Biochemist: What surface does the nanobody cover on this DUF6894 domain-containing protein from Alphaproteobacteria?

Structural biologist: A helix, the neighbouring strands and a loop, which mix hydrophobic and acidic side chains. All structures and binding effects here are computed, not measured.

Biochemist: The target sequence is: MPKYFIDVAEGTHFIEDEVGTILPDRESGRQVALQSLSDMIKEDLPTGENQTFIATVRDEQGEESYCAKITLSARSSTPLA

The starting binder, numbered sequentially rather than by an antibody scheme, is: QVQLQESGGGLVQPGGSLRLSCAASGRIPDSNLMSWFRQAPGKEREFVATAGWDGSIVFYADSVQGRFTVSRDNAKNTVYLQMNSLKPEDTAVYYCAIKQFNIYEPPEEYWGQGTQVTVSS

A model of the two together, with the target as the first chain:
């Protein structure tokens, strides 16, 4: 049964998945990465106005099979000081 | 720290049914996968089923597709495995696992101690 590793990044912060997750196929790895990225962002609300979140799926050989990116671009109507 | 407790194993005749439960305790982020694995004597541990956080993602091993159903009760941090049409080859120790995802900490995986399922005449 194949194992997939889901790395996550937020800005310059990177977390490598050294544990992995056993899933039946590549399509399952893709779905898990997308859902987990969405769930993590929802749980850990972004703190900046311009943020990038990346989830990357690697196989046991280290080959990337999927990469998802969510970008927040926001601005405030800020009065000048 | 997360602790997992499996229950519901036992002895059943071929064609019968069992329902396994796995309750997770401790601090559990919403972003997690709860999975069932099994290990028969002399064999490697194999994947059985996985349920994602909100229940929209479920996966099954081919050998159990159509016979087993995984589900979750997130209010209780509990995953279930309904096993129908059981066969002697389903005999194994069944393990529950939880894998957590967090954009601030390395992912962690926790395992239960297992519950025995025996299918025999």
């Amino acid at each position: 049964m194949p194992k997939y590793f889901i790395d996550v990044a937020e800005g310059t912060h990177f977390i490598e998945d050294e544990v992995g997750t056993i899933l039946p196929d590549r399509e399952s790895g893709r779905q898990v990465a997308l859902q987990s990225l969405s769930d993590m962002i929802k749980e850990d609300l972004p703190t900046g106005e311009n943020q990038t979140f990346i989830a990357t799926v690697r196989d046991e050989q280290g080959e990337e099979s999927y990469c998802a990116k969510i970008t927040l671009s926001a601005r405030s109507s800020t009065p000048l000081a | 720290q997360v602790q997992l407790q499996e229950s519901g194993g036992g002895l059943v005749q071929p064609g019968g049914s069992l329902r396994l439960s796995c309750a997770a305790s401790g601090r559990i982020p919403d972003s997690n996968l709860m999975s069932w694995f099994r290990q028969a004597p002399g064999k490697e541990r194999e994947f059985v089923a996985t349920a994602g956080w909100d229940g929209s993602i479920v996966f099954y091993a081919d050998s159990v597709q159509g016979r087993f159903t995984v589900s979750r009760d997130n209010a209780k941090n509990t995953v279930y495995l309904q096993m129908n049409s059981l066969k002697p080859e389903d005999t194994a120790v069944y393990y529950c696992a939880i894998k957590q995802f967090n954009i601030y900490e390395p992912p962690e995986e926790y395992w239960g101690q297992g519950t025995q399922v025996t299918v025999s005449s």

Each mutant builds on the best design so far, the parent sequence. Might K99L be expected to bind more poorly?

Structural biologist: Yes, poorer binding is expected. Lys99 in CDR3 forms a salt bridge with target Asp17, hydrogen-bonds to Gly20 and Thr21, and touches Val19. Leucine cannot make those polar bonds, but the mutant has no reliable docked structure, so the cause is uncertain.

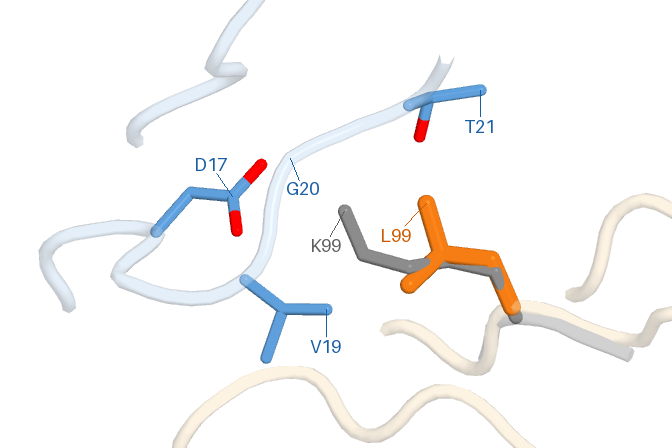
K99L beside target Asp17, Val19, Gly20 and Thr21, with the old side chain gray, the new one orange and the target blue. Dashes in these pictures mark polar contacts in a single prediction; only those that persist from model to model count as bonds in the text.

Biochemist: What is your estimate for D30E, S31D, K99R and P107S together?

Structural biologist: They weaken binding, by this estimate, and leave the binder's placement uncertain. In the parent, Asp30 and Ser31 of CDR1 meet target Glu43, Ser31 also touches Asp39, and Pro107 lies against Asp17. Added acid there may be unwelcome, but no mutation is isolated.

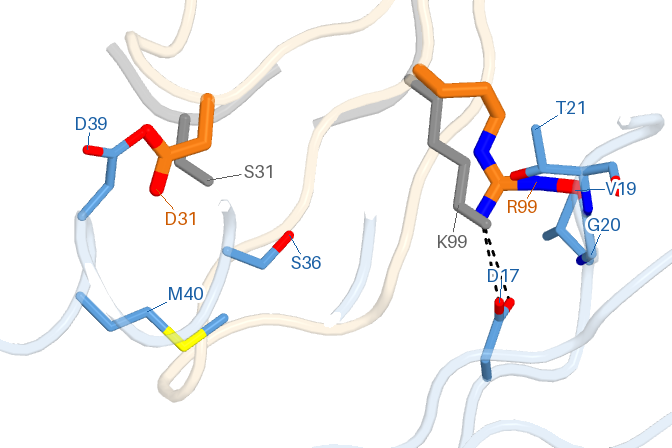
K99R and S31D near target Asp17, Thr21, Asp39 and Met40.

Biochemist: After D54L, I57S, F59R and I103L, does it bind more or less avidly?

Structural biologist: Less avidly, the model suggests, again without a trustworthy arrangement. The parent's Ile57 and Phe59 in CDR2 cover the target helix around Val32, while Ile103 touches Val8, Met40 and Asp44. Losing hydrophobic cover is one possible cause.

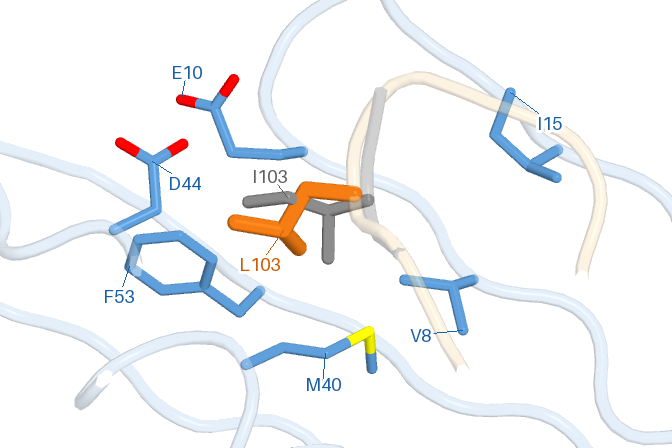
I103L near target Val8, Met40, Asp44 and Phe53.

Biochemist: Might S31A bind more poorly?

Structural biologist: No; it is predicted to bind better, and becomes the parent. Position 31 loses a backbone hydrogen bond to target Glu43, keeps Asp39 and gains Met40, while binder Ile103 reaches Ile41. A small nonpolar group seems to suit this part of the helix.

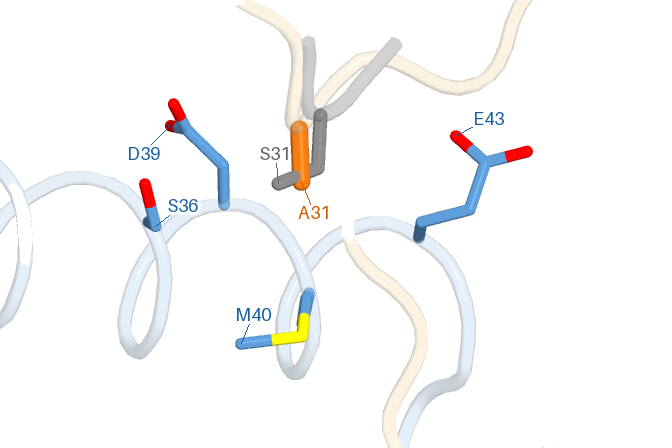
S31A near target Ser36, Asp39, Met40 and Glu43.

Biochemist: Does N102I in CDR3 strengthen, weaken or preserve binding?

Structural biologist: Strengthens, by this estimate, so it is kept. Asparagine grazes target Val8 and Met40, isoleucine only Met40. Binder Pro106 gains Ile15, Ile103 trades Ile41 for Asp44, and Lys99 leaves Val19. The effect may be indirect, through loop shape.

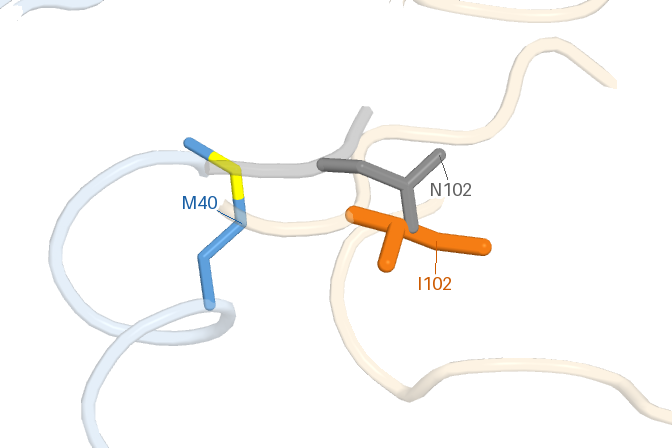
N102I beside target Met40.

Biochemist: And after I103F, more or less avidly?

Structural biologist: Less avidly, in the prediction. Isoleucine touches target Asp44 and Phe53. The ring keeps Phe53 and adds Ala9, Glu10, Leu37, Met40 and Ile41, though Asp44 is lost and binder Pro106 leaves Ile15. The contacts don't readily explain the decline.

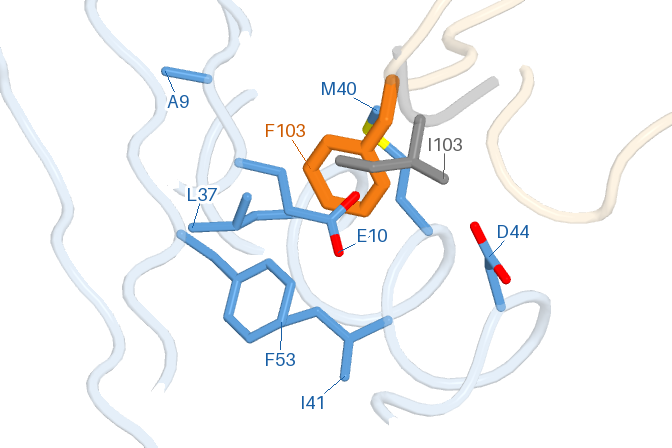
I103F among target Ala9, Glu10, Leu37, Met40, Ile41, Asp44 and Phe53.

Biochemist: Might F59Q, K99Y, Y104R and E105M together bind more poorly?

Structural biologist: Yes, poorer binding is expected. Gln59 hydrogen-bonds to target Ser28 but gives up phenylalanine's contacts with Leu23, Pro24 and Val32. Tyr99 reduces the Asp17 salt bridge to a hydrogen bond, Arg104 pairs with Glu10, and Met105 stays peripheral. I suspect the lost ring at 59, though it isn't isolated.

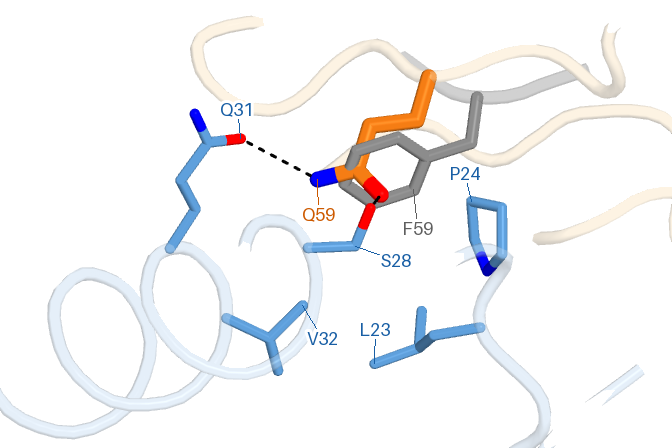
F59Q near target Leu23, Pro24, Ser28, Gln31 and Val32.

Biochemist: What is your estimate for D54S, I102S, I103F and Y104R?

Structural biologist: They strengthen binding, by this estimate, and all enter the parent. Phe103 fills the hydrophobic patch between the target's strands and helix, adding a backbone hydrogen bond to His13. Tyr104 contacted Glu10 and His13, whereas arginine forms salt bridges with Glu10 and Asp44. Both serines touch only lightly. Since I103F alone is unfavorable, its value seems to depend on the accompanying mutations.

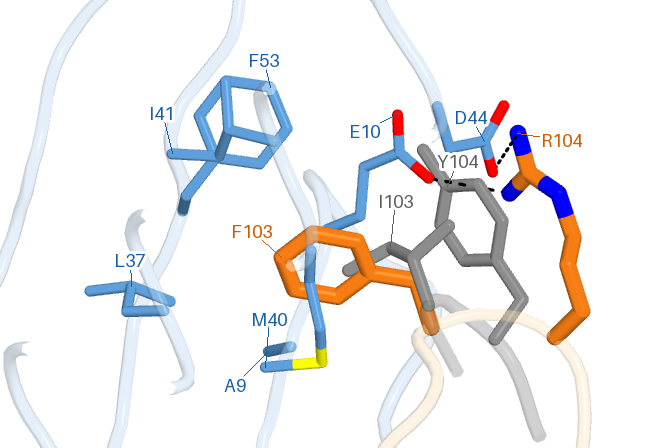
I103F and Y104R near target Glu10, Leu37, Met40, Ile41, Asp44 and Phe53.

Biochemist: After R104I, is binding more or less avid?

Structural biologist: Less avid, as modelled. Both salt bridges vanish, and isoleucine merely brushes target His13, Ile15 and Asp44. This acidic spot appears to reward a long, positive side chain.

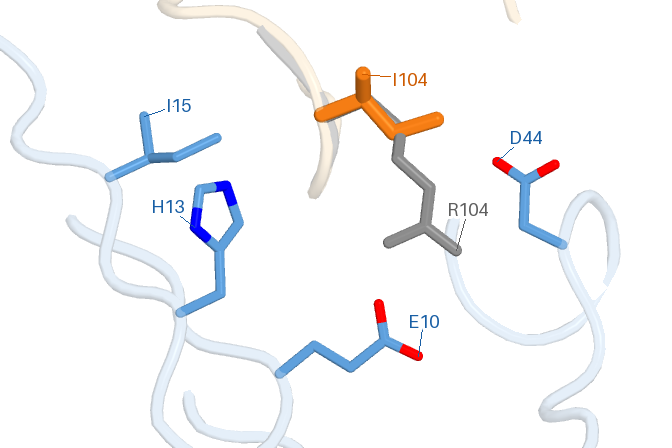
R104I near target Glu10, His13, Ile15 and Asp44.

Biochemist: Might E105I bind more poorly?

Structural biologist: No; predicted binding is similar, and the parent stays. Either side chain only skims target Ile15, so its chemistry probably matters little.

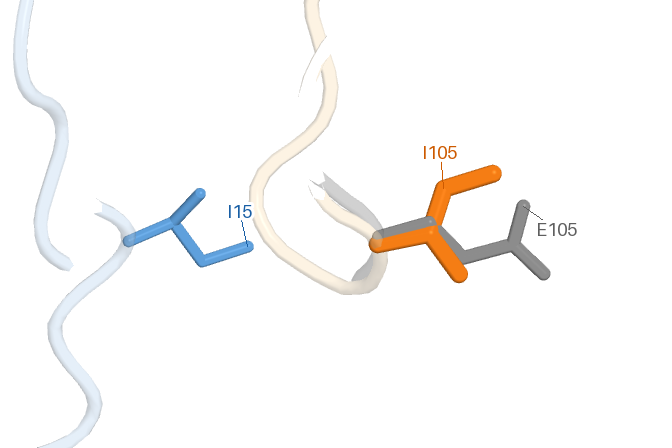
E105I beside target Ile15.

Biochemist: Does K99Y alone strengthen, weaken or preserve binding?

Structural biologist: Preserves it, by this estimate, so it isn't adopted. Tyrosine hydrogen-bonds to target Asp17 and lies along Val19, Gly20 and Thr21. Binder Ser54 gains a hydrogen bond to Gln35, while Ala31 leaves Asp39. Lysine's salt bridge appears dispensable in this parent.

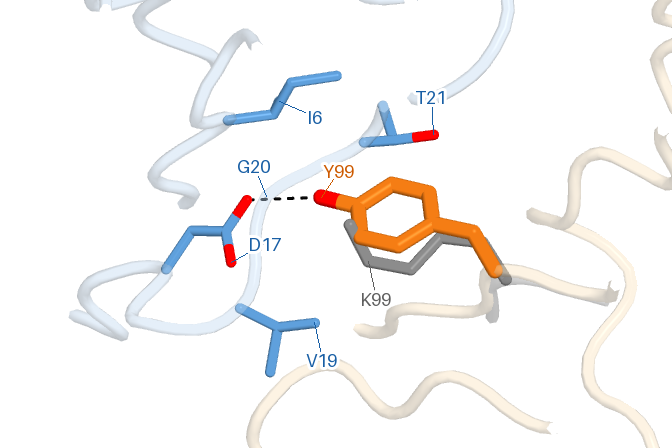
K99Y near target Asp17, Val19, Gly20 and Thr21.

Biochemist: After D30R with K99I, more or less avidly?

Structural biologist: More avidly, the model suggests, and both are kept. Asp30 sat close to the like charge of target Glu43; arginine forms a salt bridge with it and touches Asp39. Ile99 retains only Val19, while binder Pro106 regains Ile15. Relieving repulsion is a plausible reason, but the two mutations aren't separated.

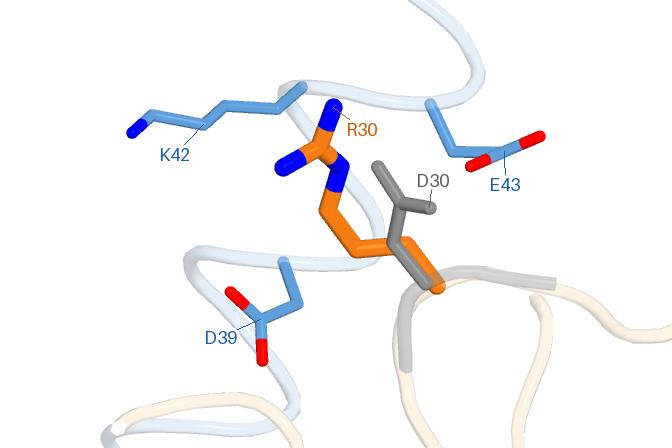
D30R near target Asp39, Lys42 and Glu43.

Biochemist: Might P29L in CDR1 bind more poorly?

Structural biologist: No; better binding is expected, making this the parent. Both residues hardly reach target Glu43, and binder Arg30 gains Lys42 while losing its salt bridge. The contacts offer no clear explanation, though removing proline may let the loop settle differently.

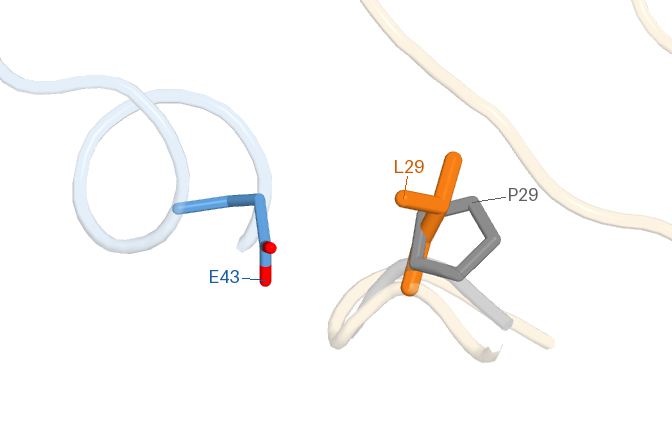
P29L beside target Glu43.

Biochemist: What is your estimate for F59Y?

Structural biologist: Binding is preserved, by this estimate, and the parent stands. The ring still covers target Leu23, Pro24 and Ser28, exchanging Val32 for a hydrogen bond to Gln31. Either aromatic seems to serve.

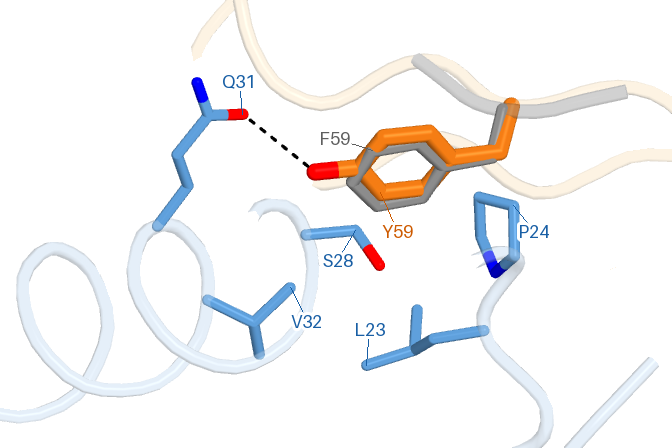
F59Y near target Leu23, Pro24, Ser28, Gln31 and Val32.

Biochemist: After R30I, more or less avidly?

Structural biologist: Apparently neither; predicted binding is about unchanged, so arginine stays. Isoleucine keeps target Asp39, Lys42 and the backbone hydrogen bond to Glu43, and also rests against Glu43. Avoiding a negative charge here may matter more than supplying a positive one.

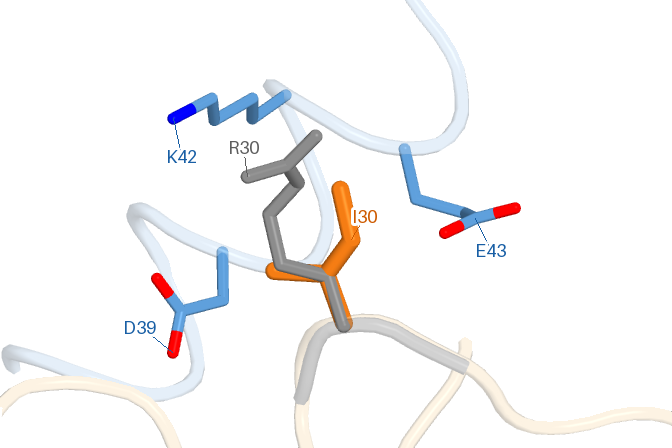
R30I near target Asp39, Lys42 and Glu43.

Biochemist: Might L33S bind more poorly?

Structural biologist: Yes, poorer binding is expected. Leu33 in CDR1 sits against target Val32, which serine scarcely reaches. Binder Arg30 recovers its Glu43 salt bridge, but that apparently cannot replace the hydrophobic contact.

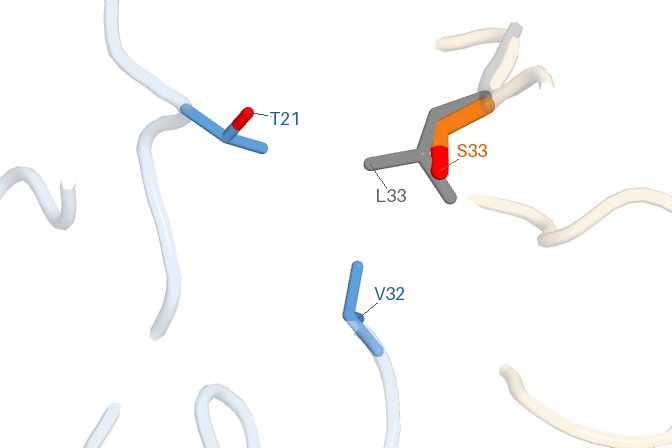
L33S near target Thr21 and Val32.

Biochemist: Do S54F and F101T strengthen, weaken or preserve binding?

Structural biologist: They weaken it greatly, by this estimate. Phe54 keeps target Gln35 and adds Asp39, but Thr101 only grazes Ser36 and Met40, where phenylalanine nestled against Ile6 and Met40. Contacts with Ile22, Ser36 and Lys42 are lost elsewhere. Removing the CDR3 ring is the likelier cause, though S54F may contribute.

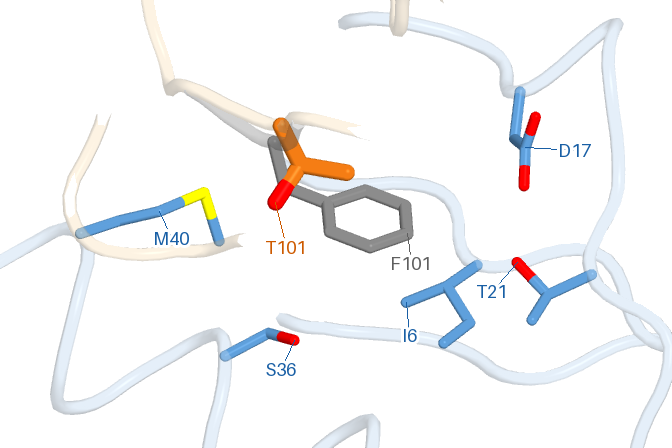
F101T near target Ile6, Ser36 and Met40.

Biochemist: After S102T, more or less avidly?

Structural biologist: Apparently neither; modelled binding is similar, and serine stays. Both lightly touch target Val8, Ile15 and Met40, so the extra methyl seems to add little.

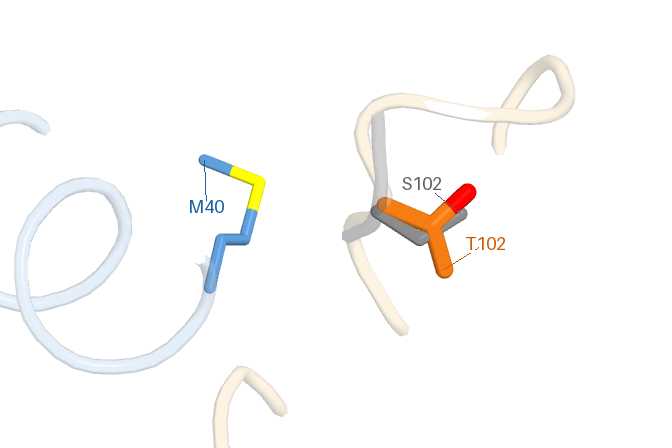
S102T beside target Met40.

Biochemist: Which design is best overall?

Structural biologist: The one carrying P29L, D30R, S31A, D54S, K99I, N102S, I103F and Y104R. It is predicted to bind far better than the start, with a confidently modelled interface.

Its sequence is: QVQLQESGGGLVQPGGSLRLSCAASGRILRANLMSWFRQAPGKEREFVATAGWSGSIVFYADSVQGRFTVSRDNAKNTVYLQMNSLKPEDTAVYYCAIIQFSFREPPEEYWGQGTQVTVSS

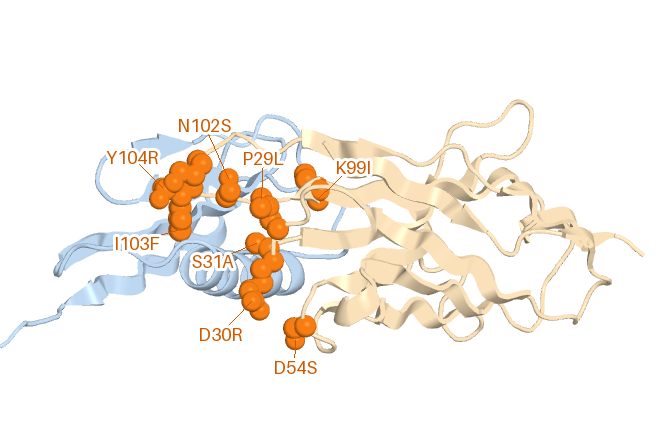
The final complex, with the target pale blue, the binder pale orange and side chains that differ from the start as orange spheres.

Biochemist: What does this target want from a binder?

Structural biologist: The predictions favor broad hydrophobic cover. Binder Leu33 and Ile57 meet target Val32, an aromatic at 59 covers Leu23 and Pro24, and Phe101 meets Ile6 and Met40. Framework Phe37 and Phe47, never varied, rest on Ile22. Phe103 fills the patch around Leu37, Ile41 and Phe53, but is favored only in combination, alongside a positive Arg104 bridging Glu10 and Asp44.

In CDR1, they favor leucine at 29, a nonacidic residue at 30 and alanine at 31. Position 99 depends on context, while 102 and 105 tolerate some variation. They argue against adding acid opposite the target's Asp39 and Glu43, removing the charge at 104, or putting smaller polar residues at 33, 59 or 101, although the evidence for added acid and for 59 and 101 comes from combined mutations.